# Substitutions in a nanobody designed against a CdiA tRNA nuclease domain protein

The target was a tRNA nuclease CdiA C-terminal domain-containing protein from Coriobacteriia.

Target sequence: MPETGNIVIQGGVKPWPHELRTAEALAAHDLTVTFLVRKEGEHQSSADVEIDGIEWEMKSPISNNLSNVQKTLRKAAHQSSCIIYDSQRVKNLTDQQIERELRKQAKAFRSIKHVIFVTKKRNLIDIK

Starting nanobody, numbered sequentially along the chain: EVQLLESGGGEVQPGGSLRLSCAASGFTISWSRMSWYRQAPGKQREWVSVITFLGIIEYAESVKGRFTISRDNAKNTLYLQMSSLRAEDTAVYYCARESKQIGEVEILSWGQGTLVTVKP

A model of the two together, with the target as the first chain:
Amino acid sequence: MPETGNIVIQGGVKPWPHELRTAEALAAHDLTVTFLVRKEGEHQSSADVEIDGIEWEMKSPISNNLSNVQKTLRKAAHQSSCIIYDSQRVKNLTDQQIERELRKQAKAFRSIKHVIFVTKKRNLIDIK
Amino acid sequence: EVQLLESGGGEVQPGGSLRLSCAASGFTISWSRMSWYRQAPGKQREWVSVITFLGIIEYAESVKGRFTISRDNAKNTLYLQMSSLRAEDTAVYYCARESKQIGEVEILSWGQGTLVTVKP
């Protein structure tokens, strides 16, 4: 029974179900994921989380094509240089295809410092 | 069972070098925040260095430029290369597995420690 990872939800934060599933995968790998209270005026469609003292943008797109990887990273990069990409809702693409595209696109975006890929099998891959 | 096993301590002359190792089992070091601490006789345990799962490294001011933290993910092992050692570096050195949330650090596991003695 893993007793090392955790999900912390600050008061008033209501993560979407897919965000919770991404956080659960991270916690299963001994990470503590904190969903942060946003400052007034900071409304966004994706979660604002802290892991290991760093703020991350979590993305779990609904998609069936590789071109969405670039679009997803571009949108996420506006919010944080540290991005979590979860393929849980990506249809008809293998994690191998997604990993290759993530590595290509993350390298192309100089503003992105870190990318973690959460696979369909709920493994973590360090992209950048 | 989580286990951290330090080795590489010993006696050394001032100005000398030692490399400490910390073999980890029961978890994957590559996804962990890992640190070194030390405790001199009669003193409080103090932080020395940290490497985060992203590879971000920080050092205590007292060891900056002389100590190098690193890890080998394939061997699941943390290292501390110590050089230009001084008498005040004499301590039991501990590796630690940490969690950091909202600016707070919690130690999840400690090693048993390895003694470093720098002879005057």

All structures and binding effects described here were computed, and none was measured.

## The CDR2 and CDR3 loops

The first variant changed binder Ile56 to Arg in CDR2. The starting nanobody could not be placed reliably on the target, so no contacts could be assigned to the isoleucine. In summary, the change was predicted to be about neutral. Placement remained uncertain with arginine, offering no structural explanation, and the starting design stayed as the parent sequence.

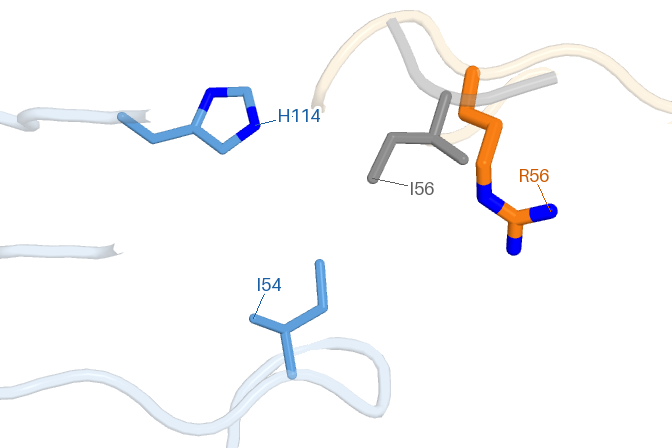
Binder Ile56 to Arg, with the old side chain in gray, the new one in orange, and target Ile54 and His114 in blue. In every panel, a dashed line is a polar contact in that particular model; the description keeps to bonds found in a majority of the models.

In CDR3, binder Ser99 to Leu replaced a small polar residue whose contacts were likewise undefined. In the computational screen, this substitution was predicted to strengthen binding, and it entered the parent sequence. The nanobody now adopted a defined position, with Leu99 against target Thr32. The larger nonpolar side chain may have helped by covering the methyl group of this strand residue.

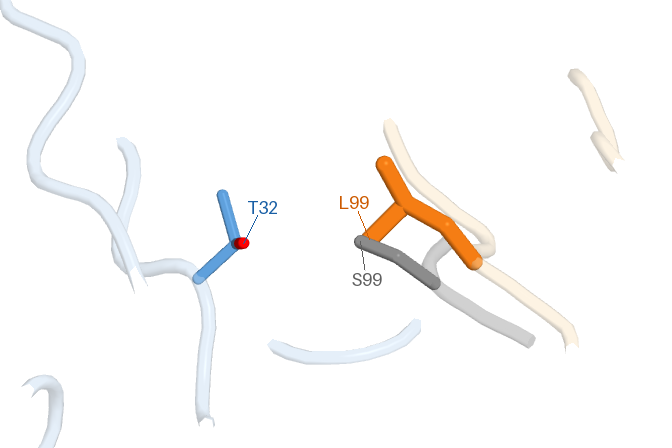
Binder Ser99 to Leu, shown with target Thr32.

Binder Lys100 to Ser shortened the adjacent residue, which lay against target Asp52 and shared a backbone-to-backbone hydrogen bond with target Gly53. Relative to the parent sequence, the variant was expected to bind far worse, and it was dropped. No dependable binding arrangement emerged. Serine has the same backbone groups as lysine, so the loss suggested that side-chain reach or positive charge mattered beside this acidic target loop.

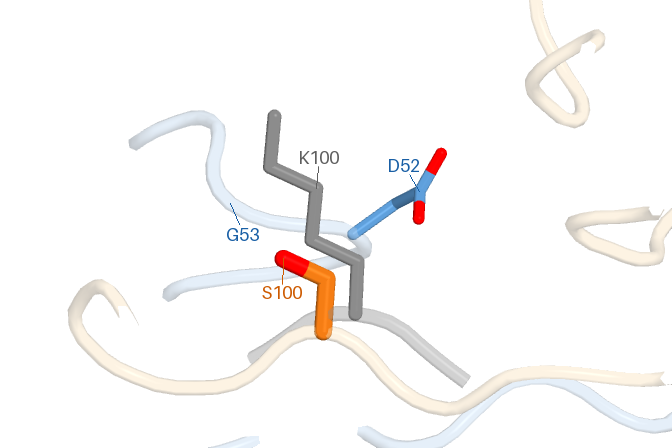
Binder Lys100 to Ser, shown with target Asp52 and Gly53.

Binder Lys100 to Thr put a short, branched side chain at the same contact with target Asp52 and Gly53. With this substitution, the nanobody was predicted to bind much less readily, and lysine was retained. The complex again could not be modelled with confidence. Like serine, threonine probably offered too little reach, and it had no charge to complement the aspartate.

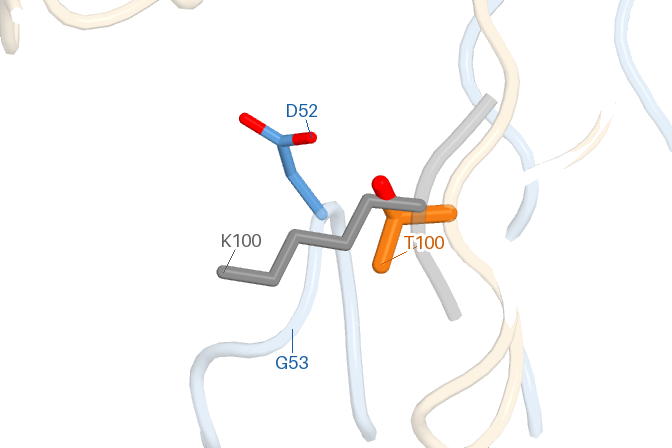
Binder Lys100 to Thr, shown with target Asp52 and Gly53.

In CDR2, binder Phe53 to Arg replaced a ring that rested against target Leu31, Ile51, Asp52 and Trp56. Applied to the parent sequence, it strongly disfavored predicted binding and was not kept. The nanobody's position became uncertain. Although arginine could in principle pair with Asp52, the other three residues formed a hydrophobic patch that probably suited a phenyl ring much better than a charged group.

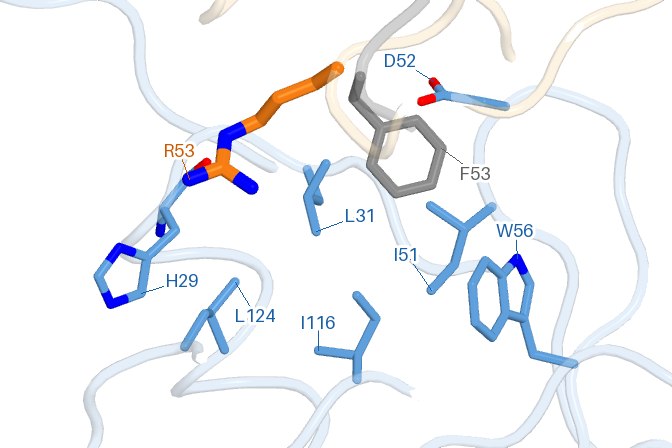
Binder Phe53 to Arg, shown with target residues including Leu31, Ile51, Asp52 and Trp56.

Binder Glu106 to Thr altered a CDR3 residue that had no consistent contact with the target. The computed result was an improvement, and the variant became the parent sequence. Thr106 made no lasting contact either, so direct interactions did not explain the gain. Removal of a negative charge or a shift in loop conformation may have contributed.

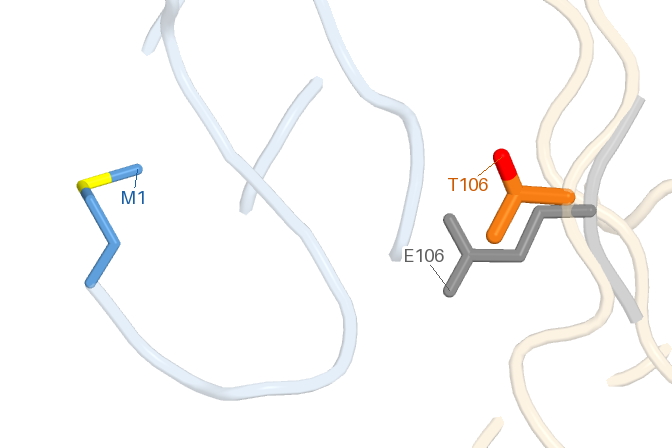
Binder Glu106 to Thr, shown with target Met1.

Binder Lys100 to Tyr introduced an aromatic ring where lysine touched target Asp52 and hydrogen-bonded to target Gly53. The screen predicted weaker binding, and lysine stayed. Tyr100 lay against both residues but lacked the backbone hydrogen bond. Nearby, binder Gln101 gained a hydrogen bond to target Thr34, while binder Ile102 lost its packing against target Glu50 and Gly53. Tyrosine's reach may explain why it cost less than serine or threonine, although its bulk appeared to disturb the loop's fit.

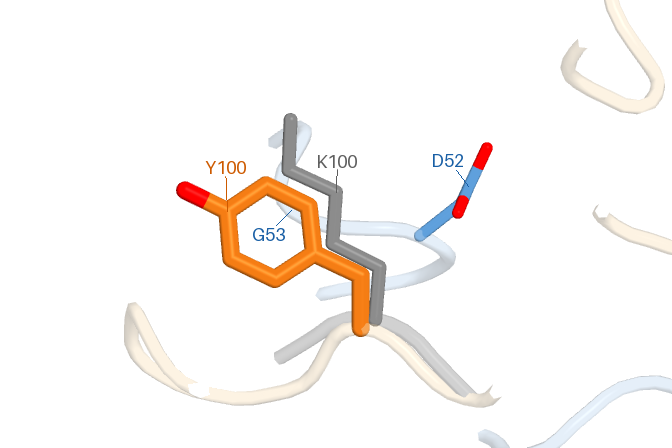
Binder Lys100 to Tyr, shown with target Asp52 and Gly53.

## The target's strands and neighboring loops

In CDR1, binder Trp31 to Ile replaced a side chain that spanned target Leu31, Ile116, Leu124 and Asp126, all in strands. Compared with the parent sequence, the variant was predicted to bind far worse and was set aside. It had no reliable orientation on the target. Hydrophobicity alone was apparently insufficient, perhaps because isoleucine could not cover the same area as the broad indole ring.

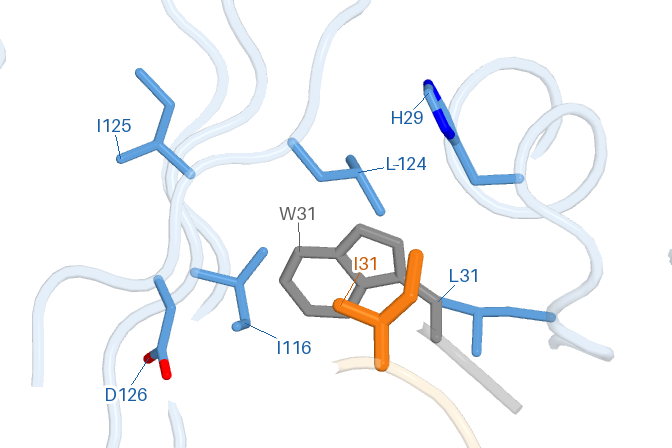
Binder Trp31 to Ile, shown with target residues including Leu31, Ile116, Leu124 and Asp126.

Binder Arg97 to Ser shortened a CDR3 residue that leaned on target Thr4, in a loop. The modelled nanobody then bound less readily, so arginine was kept. Ser97 formed no persistent target contact, probably because it was too short to bridge the gap.

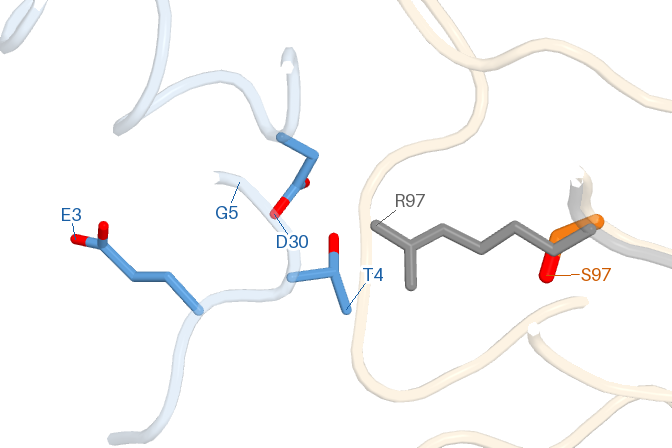
Binder Arg97 to Ser, shown with target Glu3, Thr4, Gly5 and Asp30.

Binder Leu54 to Met changed a CDR2 residue seated against target Trp56 and His114. Introduced into the parent sequence, it disfavored computed binding and was not carried forward. Met54 kept both contacts and added target Ile54, while binder Ile56 also reached target His114. These added contacts did not account for the decline. One possibility was that the more flexible methionine paid a greater cost to be held in place.

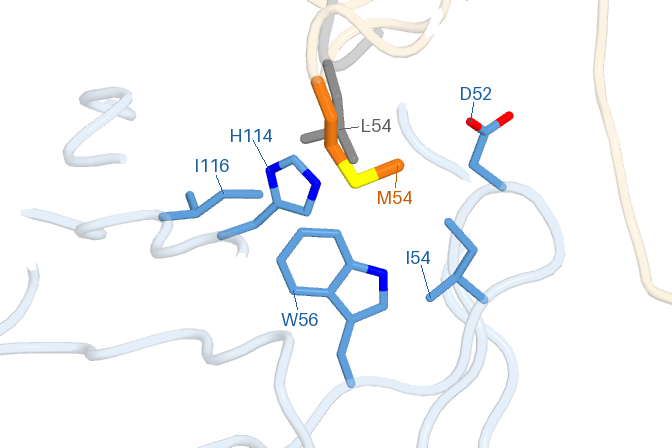
Binder Leu54 to Met, shown with target residues including Ile54, Trp56 and His114.

Binder Ile102 to Gly removed the side chain of a CDR3 residue that touched target Glu50 and Gly53 and made a backbone hydrogen bond to Glu50. Overall, the predicted effect was roughly neutral, and the parent sequence was unchanged. Gly102 lost the packing but kept the hydrogen bond, and binder Gln101 gained one to target Thr34. Either the isoleucine side chain contributed little or the new bond offset its loss.

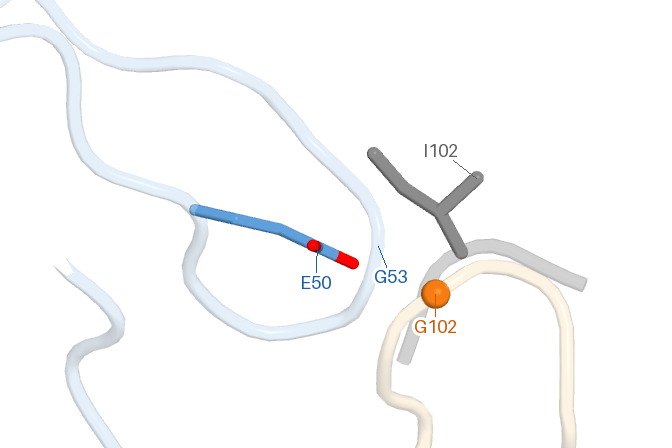
Binder Ile102 to Gly, shown with target Glu50 and Gly53.

## The CDR1 loop

Binder Gly26 to Pro constrained a flexible position that only grazed target Thr4. The calculations predicted stronger binding, and proline joined the parent sequence. Pro26 had no stable target contact itself, but its neighbors rearranged. Target Asp30 gained packing from binder Phe27 and a hydrogen bond from binder Ser32, while losing its bond to the backbone of binder Thr28. Binder Trp31 also reached target Ile125. Proline therefore probably acted indirectly, by favoring a better-fitting loop shape.

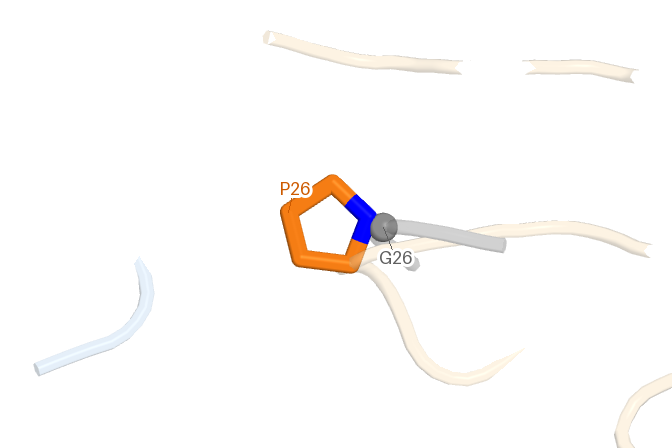
Binder Gly26 to Pro, with no target residue near enough to be drawn.

Binder Phe27 to Leu replaced a ring that lay against target Thr4 and Asp30. Relative to the parent sequence, this variant was expected to bind worse and was discarded. Leu27 touched only Asp30. Binder Ser32 lost its hydrogen bond to that residue, and binder Arg97 lost both a salt bridge to it and a hydrogen bond to the Thr4 backbone. A new contact between binder Phe53 and target Ile116 apparently did not compensate. The ring at position 27 may have held the surrounding polar groups in alignment.

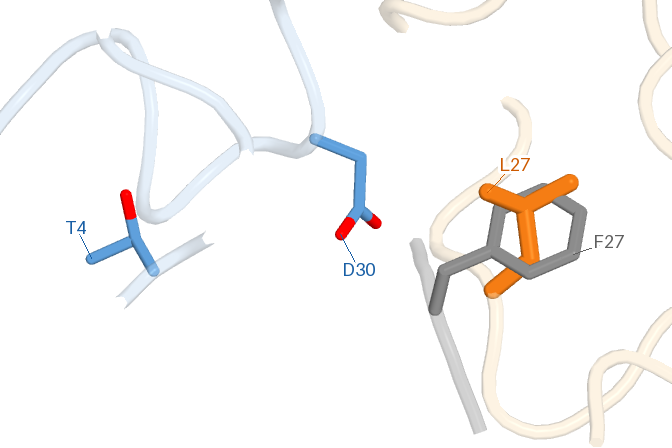
Binder Phe27 to Leu, shown with target Thr4 and Asp30.

Binder Trp31 to Arg placed a charge where the indole now covered target His29, Ile116, Leu124, Ile125 and Asp126. The resulting nanobody was predicted to bind less readily, and tryptophan was retained. Arg31 touched Leu124 and formed a salt bridge with Asp126. Target Asp30 exchanged its contacts with binder Phe27 and Ser32 for hydrogen bonds to binder Thr28, and binder Leu54 lost target Ile116. Arginine's length and ion pairing seemed to replace only part of what the ring supplied.

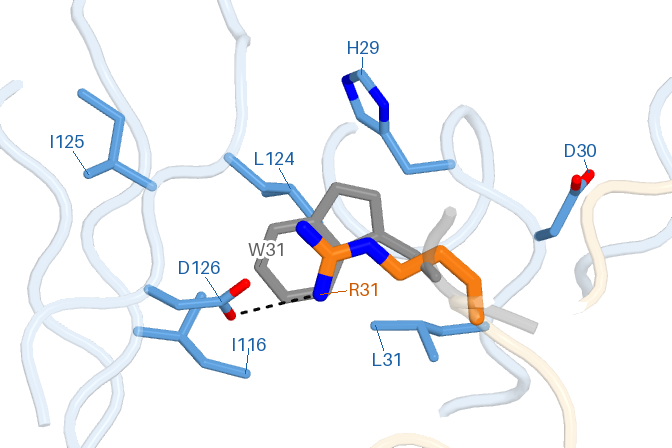
Binder Trp31 to Arg, shown with target residues including His29, Ile116, Leu124 and Asp126.

Binder Trp31 to Ala left only a methyl group in place of the ring covering that same patch. Applied to the parent sequence, it strongly disfavored modelled binding and was rejected. The nanobody could no longer be positioned reliably. Together with the isoleucine and arginine variants, this suggested that the site needed a large side chain, preferably a broad, flat one.

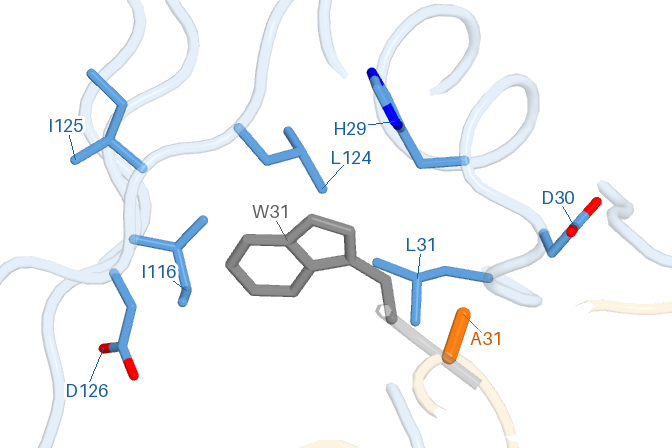
Binder Trp31 to Ala, shown with target residues including His29, Ile116, Leu124, Ile125 and Asp126.

## The interface as a whole

The best design combined Gly26 to Pro, Ser99 to Leu and Glu106 to Thr. It was predicted to bind far better than the starting nanobody, with moderate confidence in the modelled interface.

Final sequence: EVQLLESGGGEVQPGGSLRLSCAASPFTISWSRMSWYRQAPGKQREWVSVITFLGIIEYAESVKGRFTISRDNAKNTLYLQMSSLRAEDTAVYYCARELKQIGEVTILSWGQGTLVTVKP

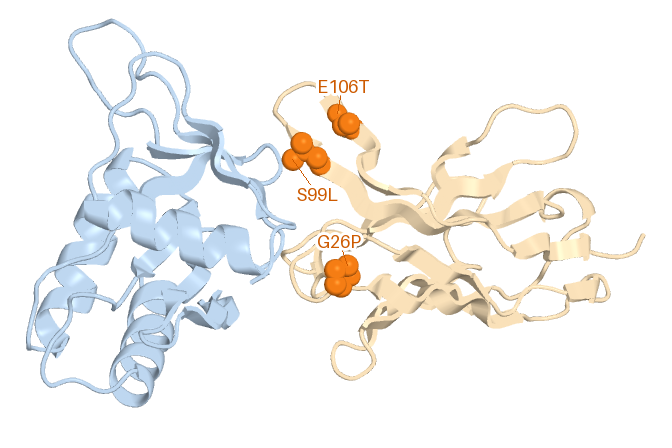
The final complex, with the target in pale blue, the binder in pale orange and side chains that differ from the start as orange spheres.

The predictions favored aromatic residues over the hydrophobic parts of the target's strands: binder Trp31 against target Ile116, Leu124 and Ile125, and binder Phe53 against target Leu31, Ile51 and Trp56. Leucine suited binder position 54, beside target Trp56 and His114, and position 99, beside target Thr32.

At the target's acidic loops, they favored long, positively charged side chains. Binder Lys100 lay against target Asp52 with its backbone bonded to Gly53. Binder Arg33, which was never varied, formed a salt bridge with that aspartate. Binder Arg97 paired with target Asp30, which also met binder Phe27 and Ser32. Outside direct contact, proline at binder position 26 and threonine at 106 were preferred, while the side chain at 102 appeared dispensable.

The predictions argued most strongly against shrinking binder Trp31 to an aliphatic residue, putting arginine in place of Phe53, or shortening Lys100. They also disfavored smaller residues at 27 and 97, arginine at 31, methionine at 54 and tyrosine at 100, even where those substitutions created new contacts.